Scientist: The target is a YkuS family protein from Syntrophomonadaceae: MNKVVAVDDGLAPVKNFLTEQGCRIINIDAARNQKVDAVILSGMDRNFLGMSDIMIDAPVVSAEGMSPEEIWMAIKQVSRDLQ

The starting binder is a nanobody: QVQLVESGGGLVQAGGSLRLSCAVSGRTGNVLLAGWFRQAPGKEREFVATIDFIGGRILYADSVKGRFTISRDTAKNMVFLQMNSLKIEDTALYYCAVSLVLRLSLAGRESLYNYWGQGTQVTVSS

In silico complex, binder last:
Amino acid sequence: MNKVVAVDDGLAPVKNFLTEQGCRIINIDAARNQKVDAVILSGMDRNFLGMSDIMIDAPVVSAEGMSPEEIWMAIKQVSRDLQ
Amino acid sequence: QVQLVESGGGLVQAGGSLRLSCAVSGRTGNVLLAGWFRQAPGKEREFVATIDFIGGRILYADSVKGRFTISRDTAKNMVFLQMNSLKIEDTALYYCAVSLVLRLSLAGRESLYNYWGQGTQVTVSS
Repeated sequence: MNKVVAVDDGLAPVKNFLTEQGCRIINIDAARNQKVDAVILSGMDRNFLGMSDIMIDAPVVSAEGMSPEEIWMAIKQVSRDLQ
Repeated sequence: QVQLVESGGGLVQAGGSLRLSCAVSGRTGNVLLAGWFRQAPGKEREFVATIDFIGGRILYADSVKGRFTISRDTAKNMVFLQMNSLKIEDTALYYCAVSLVLRLSLAGRESLYNYWGQGTQVTVSS
């Protein structure tokens, strides 16, 4: 099953890596209108606060200082270990 | 790598108050969730409170609602637990924990938390 991952602006290496893993990438703003499997923020984005309270029951990770592989492993571990 | 050091524990009479502190250091820029857990002698560690760093949303265990308040100081990388109206049942080793992954529906689960402090003892006497 292909995962849908919302990714913040300016994270091309992360988007490229996740696409190679078979994920469908959408913009953070689009996450308001559909179910997503994960959210990746470029940093501590306060504007995301309103969206995450209402619509998203998915793991959120901040990409700052993390490689694409580290981000992917964090998402996978939470999805497997915590259902 | 993230390090956590709890402080503020001690001996207090029932009905009294204590404030626990957790100093968070190291690679703190990716920490999205902080919480408090506690373990009484002979019992399993249980969830107490959590605060998310993005939305400021807070969850409490039912047993502490209305008596405990979790808060944070972003500038100092500190997390606090204000404990009022303490009961003998609150006696436990209190742990601070943080997660690099925000998933509030799972915030009561220990396995969500990546880094843990050594714990600070709270003892409530009659």

How does it sit on the target?

Colleague: Every structure and binding outcome here comes from prediction, and none from measurement. Numbering runs sequentially along each chain, without an antibody scheme.

In CDR1, R27 hydrogen-bonds to the backbone of target G65. Binder N30 bonds to the backbone of target S62 and E64 and rests against M66, while binder L32 lies on target M44, V60, V61 and S62. In CDR2, F53 touches target M44, I54 meets target F48 and L49, and R57 bonds to target S52.

In CDR3, V101 nestles against target P59, V61 and V78, and L102 makes a backbone-to-backbone hydrogen bond with target V60. Binder R103 lies along target A58 and P59 and forms a salt bridge with D57. Binder S105 also bonds to that aspartate, and L106 touches target L82.

Scientist: Is complex formation favoured or disfavoured by N30→Q with F53→T in the binder?

Colleague: Disfavoured, by prediction. No reliable pose emerges, so the new contacts are unknown. Glutamine may be too long to reproduce asparagine's bonds to the target backbone, and threonine offers target M44 less surface than phenylalanine. The starting design remains the current lead.

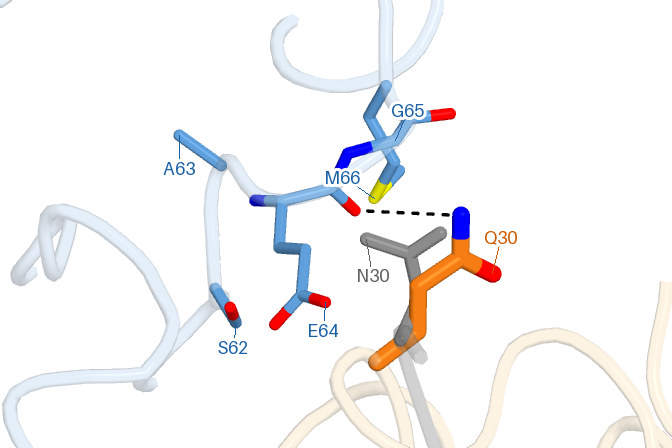
N30→Q beside target S62 through M66, with the old side chain gray, the new one orange and target residues blue. The close-ups each come from a single predicted structure, whose polar contacts are dashed; the text follows the consensus of the predictions, so the two can differ.

Scientist: Is N30→F with V101→W a gain or a loss for binding?

Colleague: A large predicted loss, with no dependable pose. Phenylalanine cannot make asparagine's side-chain hydrogen bonds, and tryptophan may crowd the spot valine fills against target P59, V61 and V78. Either could be responsible.

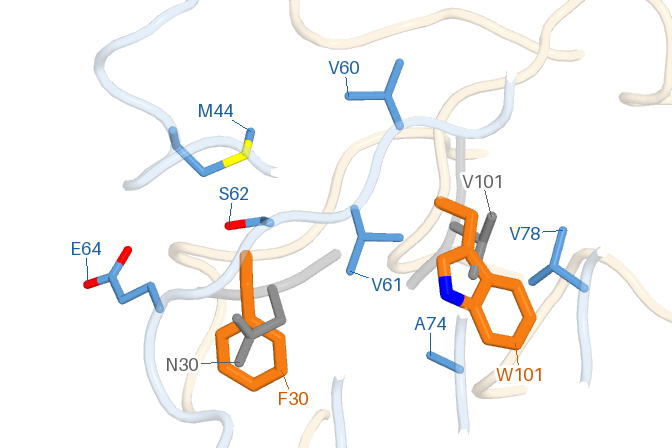
V101→W and N30→F near target V61, S62, E64 and V78.

Scientist: Any binding penalty from R57→T with L112→F?

Colleague: None predicted, and no bonus either. Threonine gives up the bond to target S52, and binder L32 loses touch with target S62. Meanwhile F112 settles against target V78 and L82, where leucine only grazed L82. These changes may cancel, and neither replacement is kept.

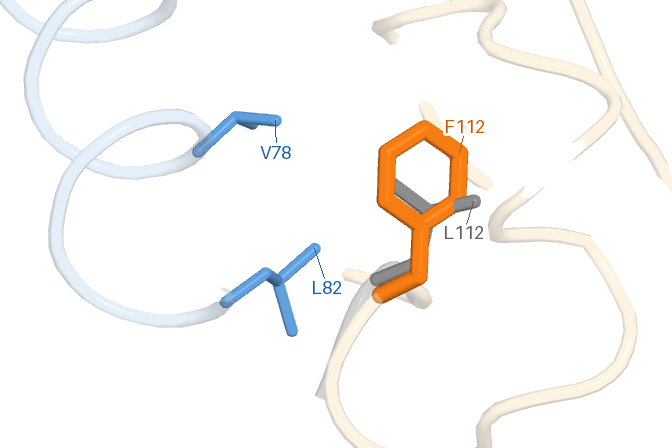
L112→F beside target V78 and L82.

Scientist: What is your verdict on N30→F with R103→S: a help, a hindrance, or neither?

Colleague: A major hindrance in the model, which cannot place the binder with confidence. The pair removes the side chains that bond to the target's S62 and E64 backbone and to its D57, plausibly loosening two anchors at once.

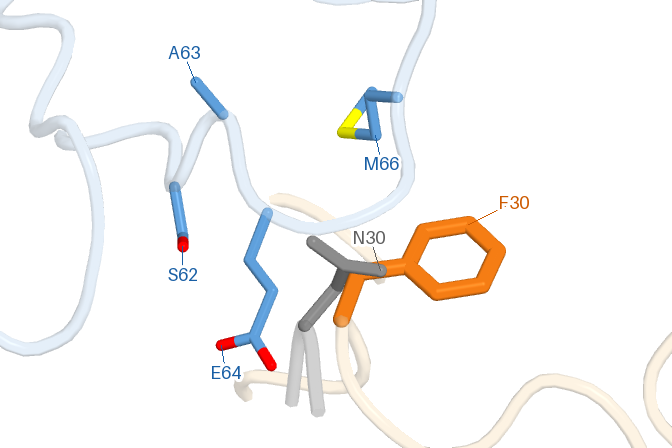
N30→F near target S62, A63, E64 and M66.

Scientist: Do R57→Y and L100→P favour or disfavour the complex?

Colleague: They strongly disfavour it, by prediction, and leave the pose uncertain. Binder L100 only brushes target V60 and V61, but proline restricts the backbone and might distort the neighbouring stretch of CDR3. Losing the arginine that bonds to target S52 seems a weaker explanation, since the trial containing R57→T comes out level.

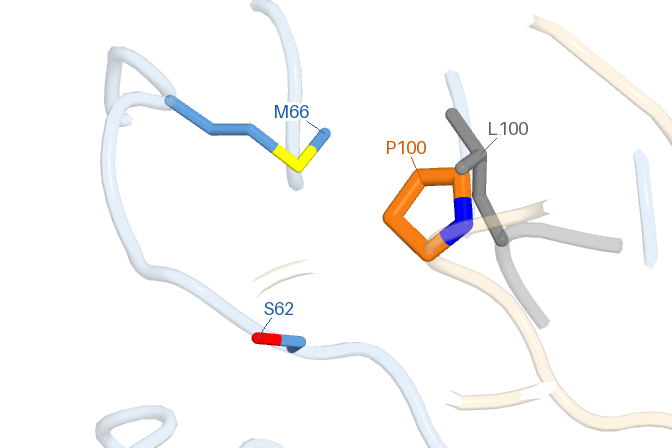
L100→P near target S62 and M66.

Scientist: Would you call I54→L with R109→Q a gain or a loss?

Colleague: A predicted gain, and this becomes the current lead. Position 54 shifts from target F48 and L49 to L41 and M44, while binder F53 eases off target M44 and binder L32 off target S62. Position 109 only skims target L82 either way. Leucine's different branching may suit this hydrophobic patch, though removing the arginine's charge could also contribute.

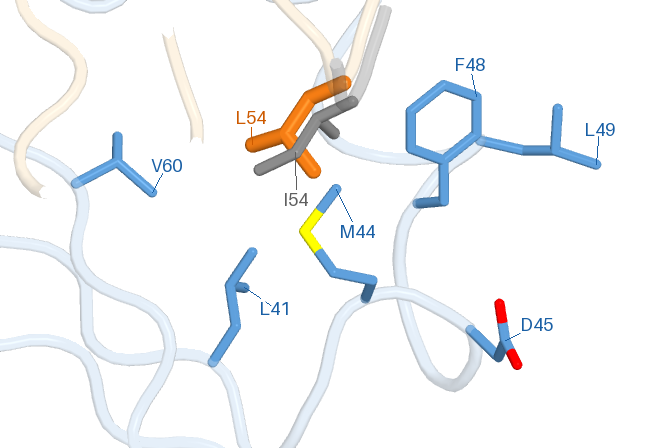
I54→L among target L41, M44, F48 and L49.

Scientist: Is there a penalty for V101→A with R103→E?

Colleague: Yes, a heavy computed penalty, and no trustworthy pose. Alanine probably cannot fill valine's place against target P59, V61, A74 and V78. Glutamate puts a negative charge where arginine pairs with target D57, so repulsion is also plausible.

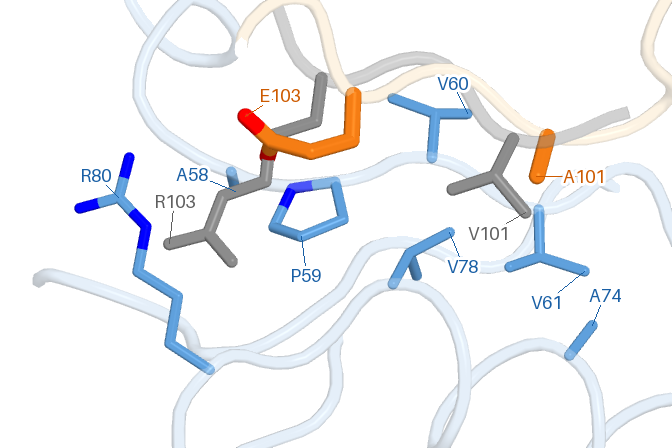
R103→E and V101→A near target A58, P59, V61 and V78.

Scientist: Do L32→W and G55→L help, hinder, or neither?

Colleague: They hinder predicted binding. Tryptophan keeps target M44 and V60, trades V61 for L41 and S62, and adds a hydrogen bond to the V60 backbone. Binder position 55 has no stable contact before or after. The contacts don't explain the decline, and an added bond evidently guarantees nothing.

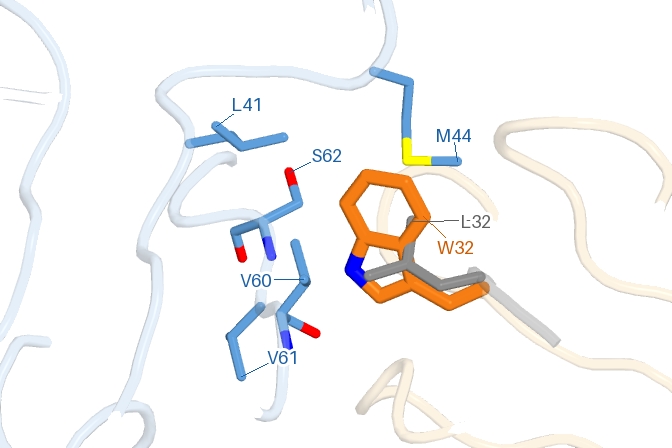
L32→W among target L41, M44, V60, V61 and S62.

Scientist: Is binding favoured or disfavoured by L32→F with L102→G?

Colleague: Strongly disfavoured in the prediction, with no settled pose. Glycine could still make the backbone bond to target V60, but its flexibility may leave that bond poorly supported. A rigid ring at binder position 32 may also fit target M44, V60 and V61 less well than leucine.

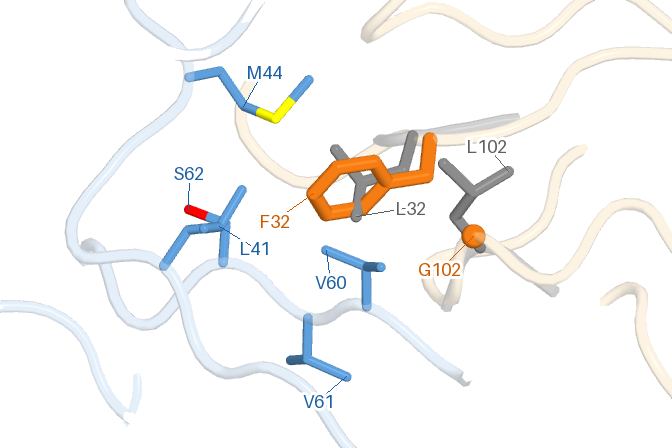
L32→F and L102→G near target L41, M44, V60 and V61.

Scientist: Gain or loss for L32→F with V101→A?

Colleague: A large modelled loss, again without a reliable pose. Both original side chains meet the target strand around V61, so enlarging one and shrinking the other may spoil a shared fit. Each replacement also appears in another losing pair, but neither is isolated.

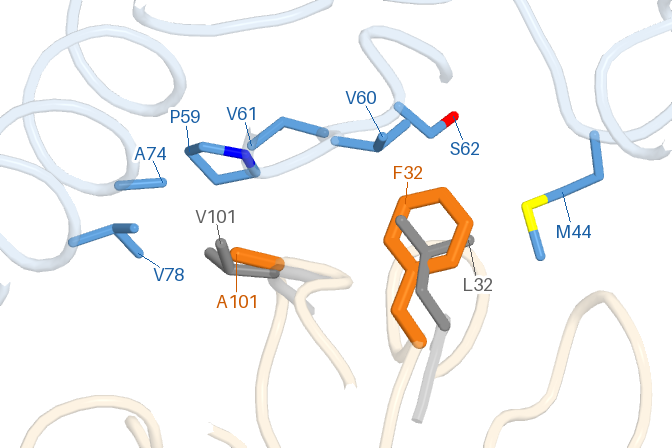
L32→F and V101→A near target M44, P59, V61 and V78.

Scientist: Any penalty from V101→I with R103→I?

Colleague: Yes, a predicted penalty. I101 touches the same target residues as valine. I103 keeps target A58 and P59 and reaches V78, but loses both the salt bridge and the hydrogen bond to D57. That polar loss is a likely cause, although extra bulk at 101 may matter too.

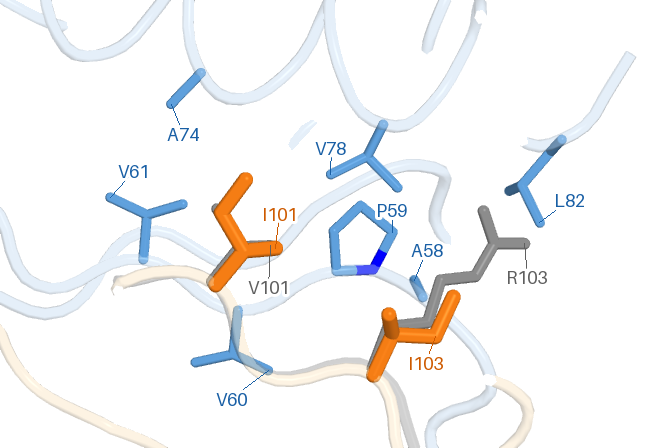
V101→I and R103→I near target A58, P59, V61, A74 and V78.

Scientist: Your verdict on V31→I with G108→A?

Colleague: A help, by prediction, and both join the current lead. Binder V31 grazes target M44, whereas neither I31 nor either residue at 108 holds a lasting contact. Elsewhere, binder R103 gains a hydrogen bond to the backbone of target V78. The benefit may be indirect, through loop shape or stiffness.

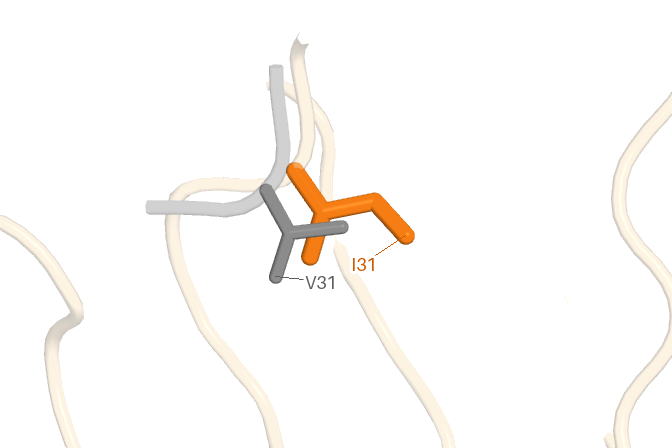
V31→I, with no target residue close enough to be drawn.

Scientist: Is the complex favoured or disfavoured by F53→L with R103→W?

Colleague: Favoured in the model, so both are carried forward. Tryptophan gives up the salt bridge and the bond to target V78, but hydrogen-bonds to target D57 and spreads over D57, A58, P59, V78 and Q83. Binder V101 loses target V61, and position 53 still only brushes target M44. Tryptophan may work by combining a broad face with a hydrogen-bond donor, which isoleucine lacks, though L53 may share the credit.

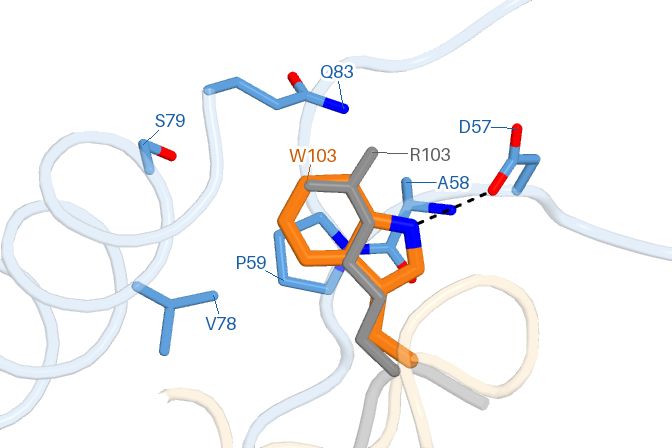
R103→W beside target D57, A58, P59, V78 and Q83.

Scientist: Is I58→L with L106→R a gain or a loss?

Colleague: A computed gain, making this the current lead. Binder position 58 has no steady contact in either form, and R106 gives up leucine's contact with target L82 without finding another. Arginine may be more comfortable facing solvent, but the contacts don't account for the improvement.

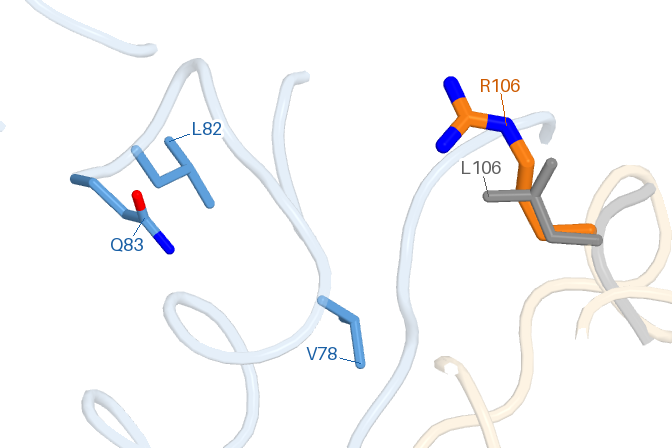
L106→R near target V78, L82 and Q83.

Scientist: Does W103→R with S111→E carry a penalty?

Colleague: Yes, a large predicted one. Arginine restores the salt bridge to target D57 and keeps A58 and P59, but loses tryptophan's packing against V78. Binder position 111 has no stable contact either way. This supports a preference for tryptophan, although the new negative charge at 111 could contribute.

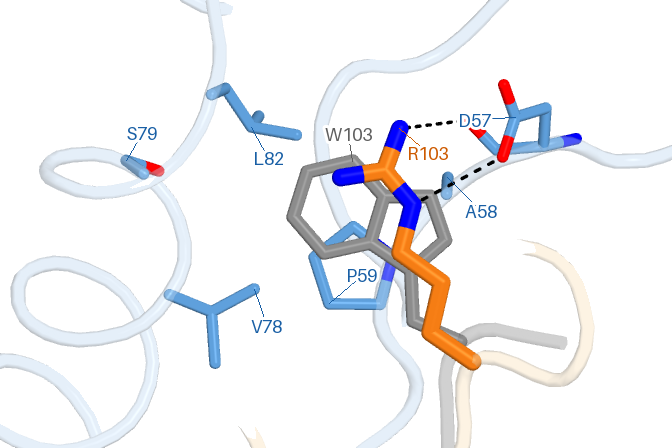
W103→R beside target D57, A58, P59 and V78.

Scientist: Are V101→F and L102→F a help, a hindrance, or neither?

Colleague: A hindrance, as modelled. F101 keeps target V78 and exchanges P59 for V61 and A74. F102 retains the backbone bond and adds packing against target L49 and V60. Other contacts appear too, but binder R27 loses a salt bridge to target E70, and binder L32 loses target V60 and S62. The bulkier CDR3 may be nudging CDR1 out of place.

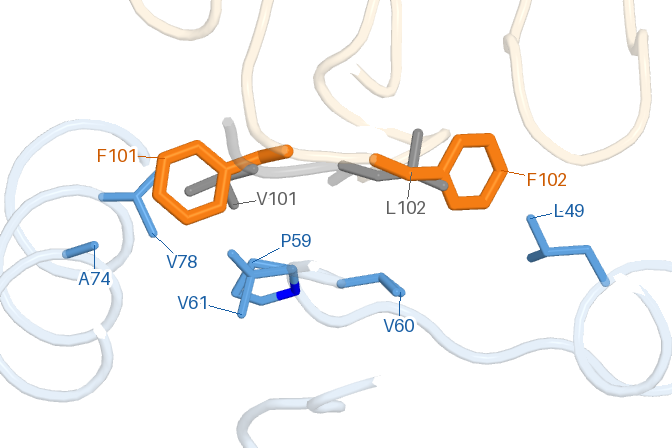
V101→F and L102→F near target L49, P59, V60, V61 and V78.

Scientist: Do N30→G and L53→F favour or disfavour binding?

Colleague: They are predicted to disfavour it. Glycine loses the bonds to the backbone of target S62 and E64, along with the contact with M66. Position 53 skims target M44 as before. The missing asparagine is the likelier cause, though this also undoes part of an earlier favourable pair.

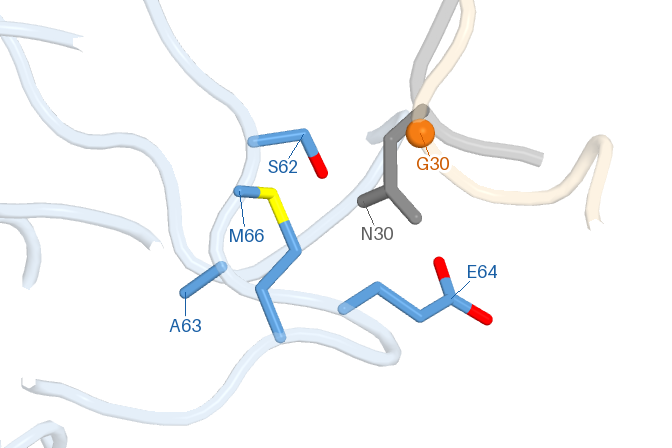
N30→G beside target S62, A63, E64 and M66.

Scientist: And L53→N with N114→Y, gain or loss?

Colleague: A predicted loss, so neither is kept. Where N114 has no steady contact, tyrosine lies against target A74 and V78 and bonds to the A74 backbone. N53 only grazes target M44 and R46. A polar residue may be unwelcome beside that methionine, but the contacts alone don't explain the result.

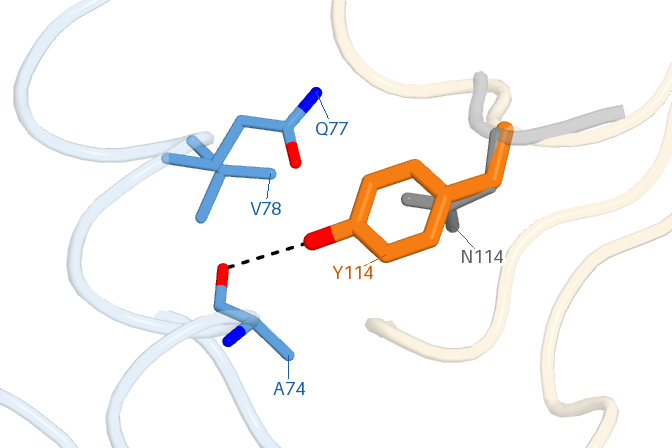
N114→Y near target A74, Q77 and V78.

Scientist: Which design comes out best overall?

Colleague: The one carrying V31→I, F53→L, I54→L, I58→L, R103→W, L106→R, G108→A and R109→Q. Its predicted binding is far better than the starting design's, and its interface is modelled with confidence.

Its sequence is: QVQLVESGGGLVQAGGSLRLSCAVSGRTGNILLAGWFRQAPGKEREFVATIDLLGGRLLYADSVKGRFTISRDTAKNMVFLQMNSLKIEDTALYYCAVSLVLWLSRAAQESLYNYWGQGTQVTVSS

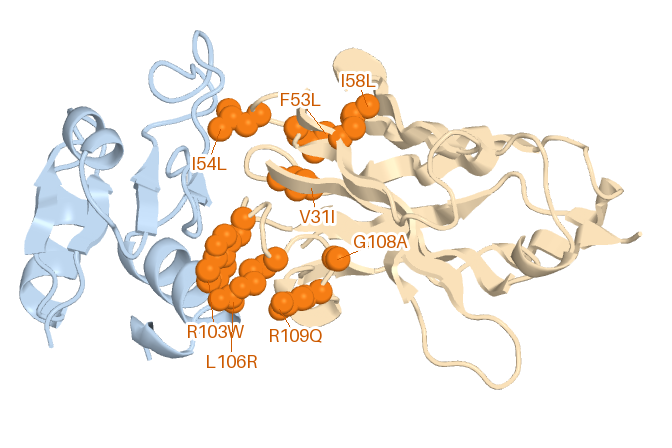
The final complex, with the target pale blue, the binder pale orange and side chains that differ from the start as orange spheres.

Scientist: So what does this target want from a binder?

Colleague: The replacements come in pairs, so individual preferences are inferences. The predictions favour moderately sized aliphatic side chains in the centre: L32 against target M44 and the V60 to S62 strand, L54 against target M44 and L49, V101 against target P59 and V78, and L102 pairing its backbone with target V60.

Around these, they favour well-placed polar groups. Binder N30 bonds to the backbone of target S62 and E64, and R27 reaches target G65 and E70. At 103 they favour a broad ring that can also donate a hydrogen bond, covering target A58, P59 and V78 while joining binder S105 at target D57. Binder L112 adds packing on target V78.

The predictions argue against replacing N30, putting aromatic rings at 32 or 101, shrinking V101, introducing proline at 100 or glycine at 102, and making 103 small, acidic or purely aliphatic. Extra contacts alone do not assure better predicted binding, and replacements with no steady target contact can still improve it.